# Nanobody swaps at the surface of a nuclear transport factor 2 family protein

The target is a nuclear transport factor 2 family protein: MTIQTTRLSDPAVRAFVAAVNAHDREAFRALLAPGATMADDGDDRNLDQWIDQEIFSSNGHMEVDNESNGGRALIARYRNDTWGEMRTRWDFTVDEDGRIARFETGQA

The starting nanobody, numbered sequentially like the target, is: QLQLVESGGGLVQAGGSMRLSCAASGSIINKIVGWHRQAPGKQRELVAAIFNDGTYYDDSVKGRFTISRDNTKNTVYLQMNSLKVEDTAVYYCANYGPFSSSLQYWGQGTQVTVSS

Computed backbone of the complex, before any changes:
């Protein structure tokens, strides 16, 4: 069951998913706290390189099936040309200014 | 950082079989691990990969190659049967990202040579 992006509970996470699906690099970067970090499949990555290589180069799309932790944890299907549709998890840390300080993702 | 070491390559006659091993320095649970190969003068190509919900095989190897993993040994295997001269290449074990086939880490490679 897909949760529409507009119905996601956390405003920062809602904007994150919208920016990914719109392939809007500028909107995506504006959501990040200074010095934001991320991990993929348990390994810390260089965030700028990772988003260009994994998100914005691949024309991917995410559809959220489940949210928890006040909307700061997601289970989403991510579609790309190589693996097809992959079940993924996303965990977000949002700072007091409402910006994303860290996210962790990878296979669910 | 995950380290990957390939072994098992060598010389084999066409029609033969060979098994490649990829030993990882840490847990491969929840990671996409697989193999790409590069023949002389050609671009690297993704051969096979194993992930939580299944496997991927390039069309040129379907039915002949089987990928598997042993999570307790942190090892991924590529069983190669009915080998052809065109399978000759350096085979690299790699960790791939779930959002694209981007290589995150890869090994040094192992040579597979198939003679007629």
């Amino acid at each position: 069951m897909t949760i529409q992006t507009t119905r996601l509970s956390d405003p920062a996470v809602r904007a994150f998913v919208a920016a990914v699906n719109a392939h809007d690099r500028e909107a995506f970067r504006a959501l990040l706290a200074p010095g934001a970090t991320m991990a993929d499949d348990g390994d810390d990555r260089n965030l700028d390189q990772w988003i260009d290589q994994e998100i914005f180069s691949s024309n991917g799309h995410m559809e959220v099936d489940n949210e928890s932790n006040g909307g700061r944890a997601l289970i989403a299907r991510y579609r790309n040309d190589t693996w097809g549709e992959m079940r993924t998890r996303w965990d977000f840390t949002v700072d007091e200014d409402g910006r994303i300080a860290r996210f962790e993702t990878g296979q669910a | 950082q995950l380290q990957l070491v390939e072994s098992g390559g060598g010389l084999v006659q066409a029609g033969g079989s060979m098994r490649l091993s990829c030993a990882a320095s840490g847990s491969i649970i929840n990671k996409i691990v697989g193999w790409h190969r590069q023949a002389p003068g050609k671009q690297r190509e993704l051969v096979a990969a194993i992930f939580n919900d299944g496997t991927y095989y390039d069309d040129s190897v379907k039915g002949r190659f089987t990928i598997s993993r042993d999570n307790t040994k942190n090892t991924v295997y590529l069983q190669m049967n009915s080998l052809k001269v065109e399978d000759t290449a350096v085979y690299y074990c790699a960790n791939y990202g779930p959002f694209s086939s981007s290589l995150q880490y890869w090994g040094q490679g192992t040579q597979v040579t198939v003679s007629s």

Every structure and every effect on binding described here comes from computation rather than experiment.

## CDR3 and its surroundings

Scoring the double swap Y56K and P98L against the target places it above the starting design in predicted affinity. In CDR2, K56 keeps the tyrosine's contact with target W83 and also reaches target T82, hydrogen bonding to its backbone. In CDR3, proline rests on target D40, whereas leucine lies against target T105 and G106, and the backbone hydrogen bond moves from target N80 to W83. This mutant alone cannot tell us which swap helps. Both carry forward into the reference, the best design so far.

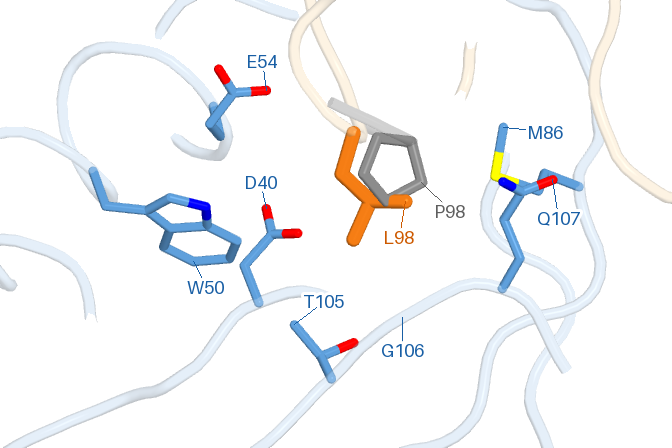
P98L near target D40, T105 and G106, with the old side chain gray, the new one orange and target residues blue. Each close-up shows one of several predicted models, with close polar atoms joined by dashes; a bond that most other predictions lack is treated as absent in the text.

The next mutant, Q104K, is classed as affinity-enhancing in the model. The CDR3 glutamine only grazes target R45 and E54. Lysine forms salt bridges with target D40 and D43 and a hydrogen bond to the D40 backbone. Pairing with this acidic patch apparently outweighs the cost of sitting near the target's positive R45. K104 joins the reference.

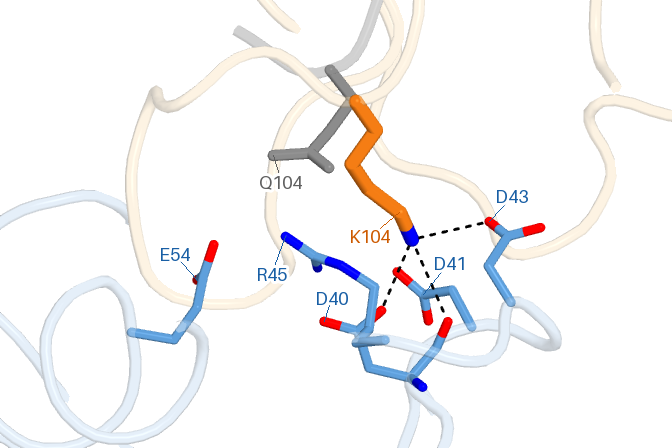
Q104K with target D40, D43, R45 and E54.

Consider G97N. Relative to the reference, predicted affinity is sharply lowered. Asparagine hydrogen bonds to target R45 and E54, but the CDR3 glycine's backbone bond to target W83 disappears, as does the bond from binder K56 to target T82. The larger side chain probably unsettles the loop, so new hydrogen bonds need not mean a better fit. G97 stays.

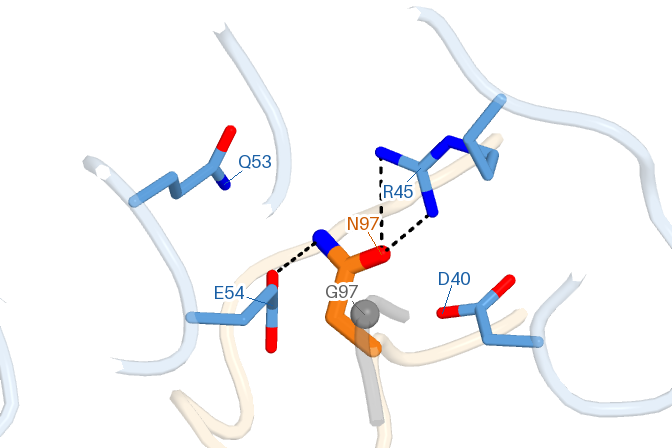
G97N beside target R45, Q53 and E54.

Here's what L98P does to this binder: it greatly lowers predicted affinity. Restoring proline removes this position's backbone hydrogen bonds to target E54 and W83 in exchange for one to target N80, and binder K31 loses its salt bridge to target D43. Proline has no backbone NH and restricts the loop's shape, either of which could matter. The reversal isolates position 98 and supports keeping leucine.

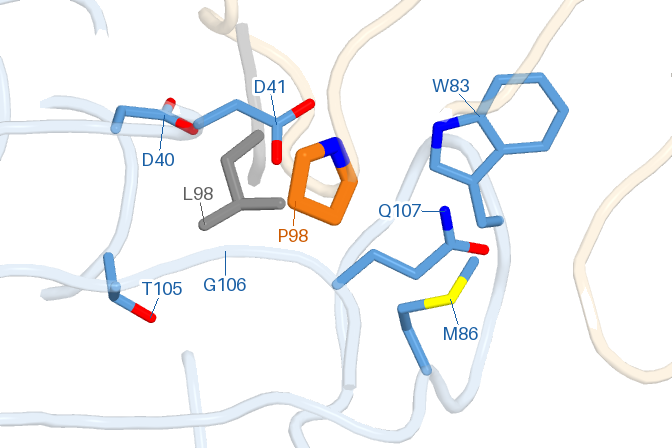
L98P among target D40, D41, W83, G106 and Q107.

Scoring G97S places its predicted affinity about level with the reference. Serine preserves the backbone hydrogen bond to target W83 and adds a bond to target E54, while binder L98 loses its own bond to E54. A small side chain seems tolerable here, but it offers no clear gain, and the reference keeps glycine.

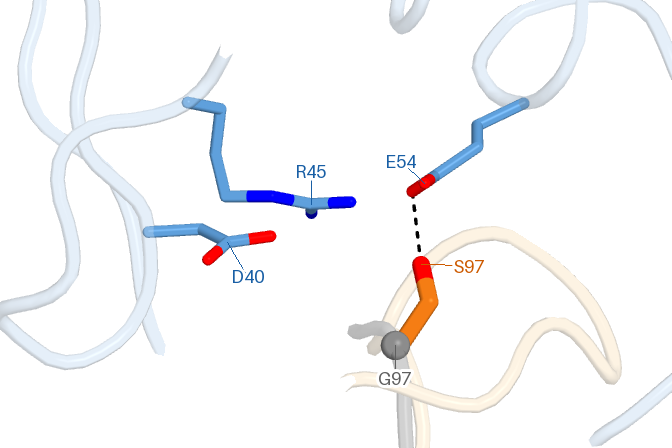
G97S with target D40, R45 and E54.

## The aromatic pocket and the acidic patch

The F99I mutant is classed as strongly affinity-reducing in the prediction. Binder F99, in CDR3, occupies a pocket lined by target W50, E54, I55, Y78, T88 and W90. Isoleucine still touches the aromatic residues and picks up target T105, but loses I55 and T88, along with backbone hydrogen bonds to target E54, S58 and T82. A short, branched side chain probably fills this space less well than a flat ring.

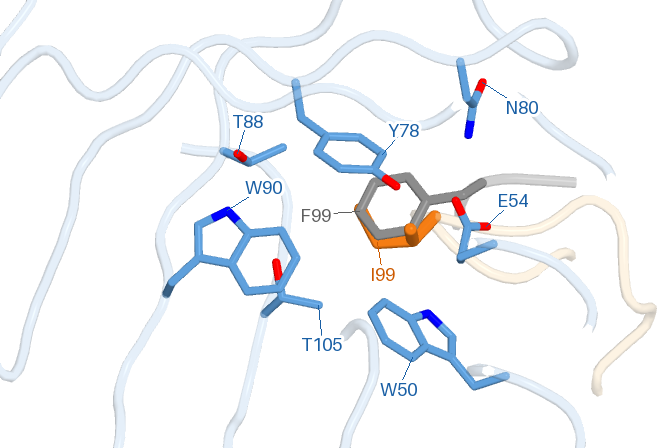
F99I among target W50, Y78, T88, W90 and T105.

Now consider K104H, which leaves modelled affinity far below the reference. Histidine hydrogen bonds to target R45, but the salt bridges to target D40 and D43 are gone. Being shorter than lysine and mostly uncharged at neutral pH, it likely shares glutamine's inability to complement the acidic patch.

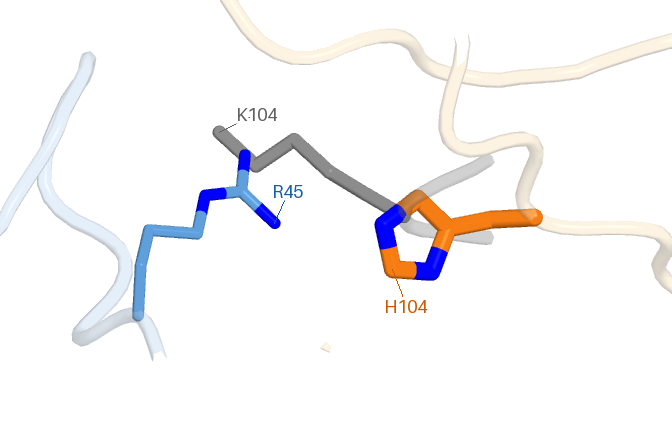
K104H beside target R45, with the old binder laid onto the new pose.

Here's what F99Y does: it lowers predicted affinity, though less severely than isoleucine. Tyrosine retains the ring's packing partners and adds a hydrogen bond to target T105, while the backbone bond to target T82 is lost. The contacts do not clearly explain the decline, although burying a polar hydroxyl may cost more than its bond returns. The reference keeps both F99 and K104.

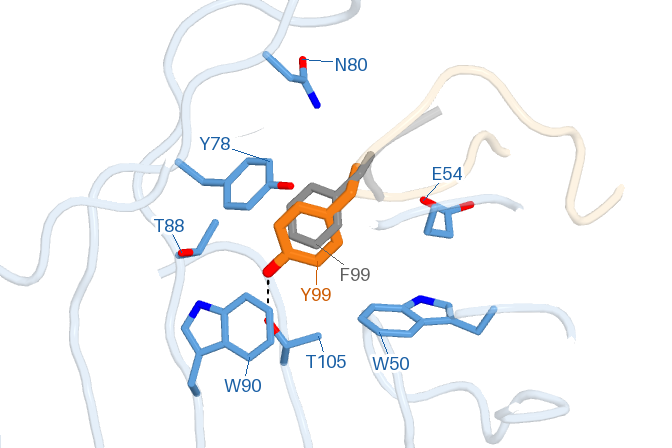
F99Y among target W50, Y78, W90 and T105.

## CDR1 and CDR2

Scoring I32Y puts it far below the reference in predicted affinity. This CDR1 isoleucine lies against target W83. With tyrosine, the nanobody cannot be placed reliably on the target, so there are no new contacts to interpret. Crowding by the larger ring is only a possibility.

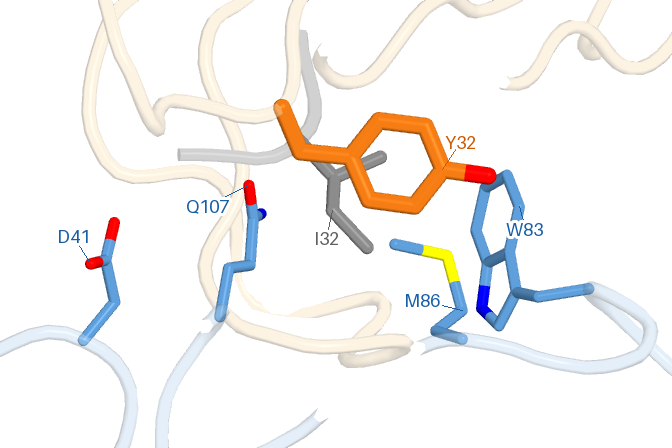
I32Y with target D41, W83, M86 and Q107.

For K31Y, the computed classification is strongly affinity-reducing. K31, also in CDR1, forms a salt bridge with target D43 that neutral tyrosine cannot reproduce. Loss of that charge is a plausible cause, but the mutant's modelled arrangement is too uncertain to confirm it.

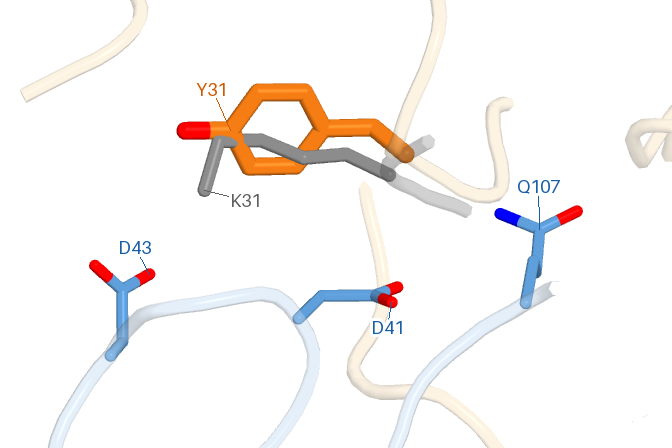
K31Y near target D41, D43 and Q107.

Consider F51A together with G97S. Predicted affinity falls far below the reference. In CDR2, F51 rests against target W83, while alanine merely brushes target Q107. Binder S97 bonds to target E54, but this time lacks the backbone bond to W83. Since G97S alone is about neutral, suspicion falls on the missing ring, although the swaps may interact. None of these CDR1 or CDR2 mutants carries forward.

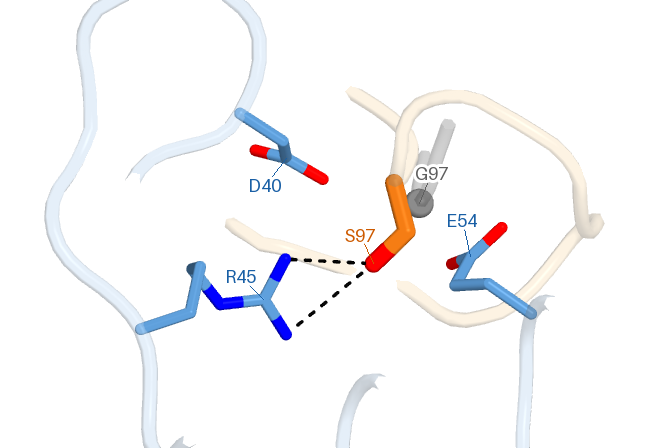
The G97S swap of the double mutant, with target D40, R45 and E54.

## The CDR3 tip and the surfaces around target W83 and D43

Here's what F99P does to the binder: it sharply reduces expected affinity. Proline touches only target Q53 and E54, giving up the phenylalanine's contacts with target W50, Y78 and W90 and its backbone hydrogen bonds. Vacating the pocket and constraining the loop probably both contribute.

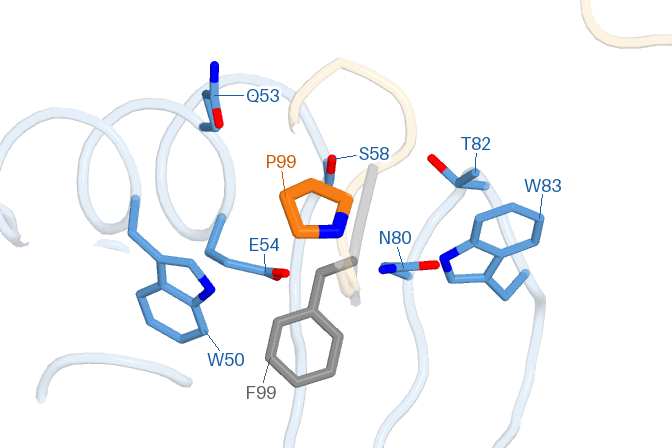
F99P near target W50, Q53, E54 and N80.

Scoring L98K ranks its predicted affinity far below the reference. Leucine fits against target D40, T105 and G106, whereas lysine makes only glancing contact with target D43 and R45. Binder L46, A49 and F51 also lose their hold on target W83. Nearby acidic residues are evidently not enough reason to put a positive charge where a nonpolar side chain already fits.

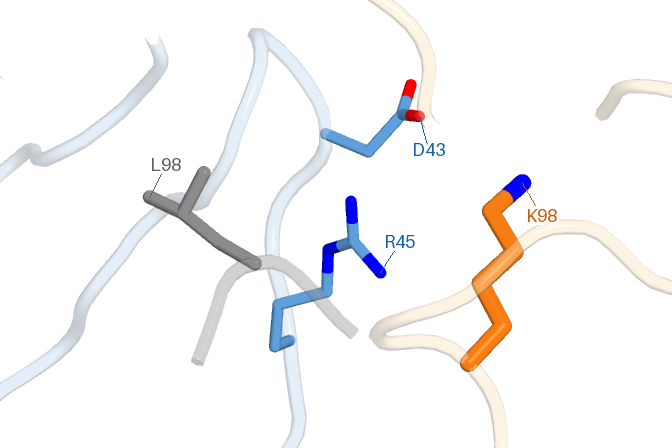
L98K with target D43 and R45, the old binder overlaid on the new pose.

The model classes K31I as strongly affinity-reducing. Isoleucine cannot make the salt bridge to target D43, and no dependable binding arrangement emerges. With both aromatic and aliphatic replacements faring badly, lysine's charge looks like the important feature. The reference is unchanged.

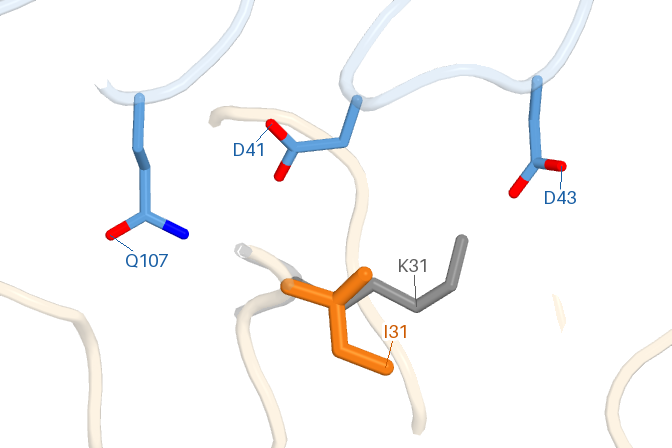
K31I near target D41, D43 and Q107.

Consider S101L. Relative to the reference, predicted affinity is raised. This CDR3 serine touches target W83, while leucine spans both W83 and T82, and binder F99 gains contact with target M86. The added nonpolar surface seems to outweigh losses elsewhere, including the hydrogen bond from binder S102 to target E54. L101 joins the reference.

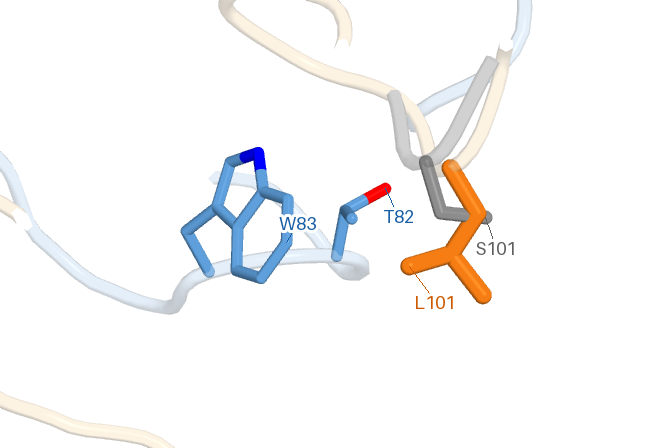
S101L beside target T82 and W83.

Here's what G97K does: it greatly lowers modelled affinity. Lysine gains a salt bridge to target D43 and a hydrogen bond to the backbone of target D41, but the nanobody shifts on the target. The glycine's bond to target W83 goes, as does the salt bridge from binder K31 to D43. As with asparagine, the extra bulk seems to disrupt existing interactions, and glycine is retained.

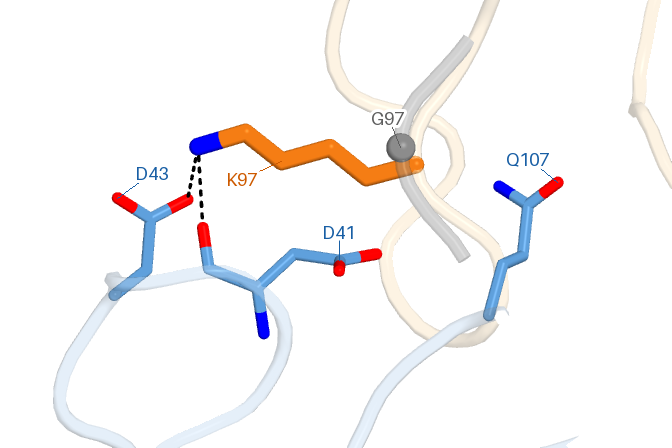
G97K with target D41, D43 and Q107, the old binder superimposed on the new pose.

Scoring L101M places it roughly level with the reference in predicted affinity. Methionine covers target T82 and W83 just as leucine does, suggesting that this site accepts more than one sizeable nonpolar shape. Leucine stays.

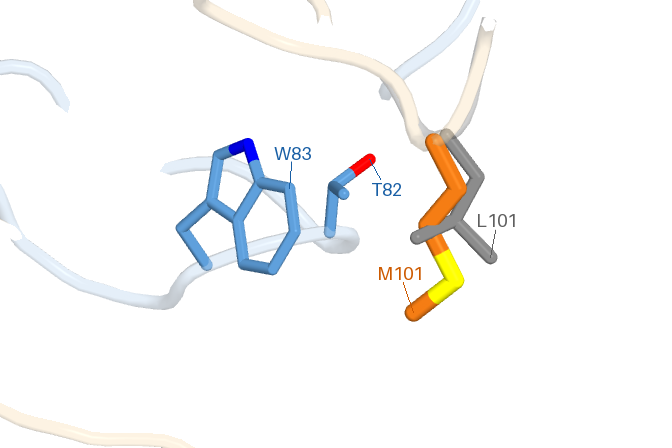
L101M beside target T82 and W83.

## The whole interface

The best design in the series carries Y56K, P98L, S101L and Q104K. It ranks far above the start in predicted affinity, and its interface is modelled with confidence.

Its sequence is: QLQLVESGGGLVQAGGSMRLSCAASGSIINKIVGWHRQAPGKQRELVAAIFNDGTKYDDSVKGRFTISRDNTKNTVYLQMNSLKVEDTAVYYCANYGLFSLSLKYWGQGTQVTVSS

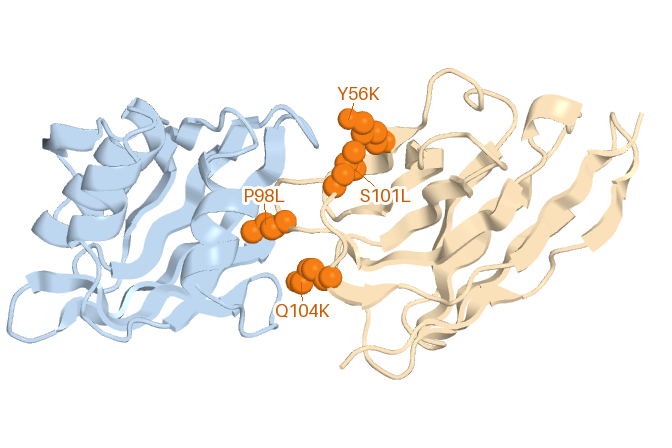
The final complex, with the target pale blue, the binder pale orange and side chains that differ from the start shown as orange spheres.

The predictions favor a CDR3 with phenylalanine at 99 in the target's aromatic pocket, leucine at 98 against target T105 and G106, and leucine or methionine at 101 over target T82 and W83. They favor lysine at binder positions 31 and 104, facing the acidic patch around target D40 and D43. They also support keeping binder I32 and F51 against target W83, although the evidence for F51 comes from a double mutant. Binder K56 fits nearby, but its own contribution is untested.

The swaps to avoid, by these predictions, are side chains bulkier than serine at 97, proline at 98 or 99, lysine at 98, isoleucine or even tyrosine at 99, tyrosine at 32, and those that remove the positive charge at 31 or 104.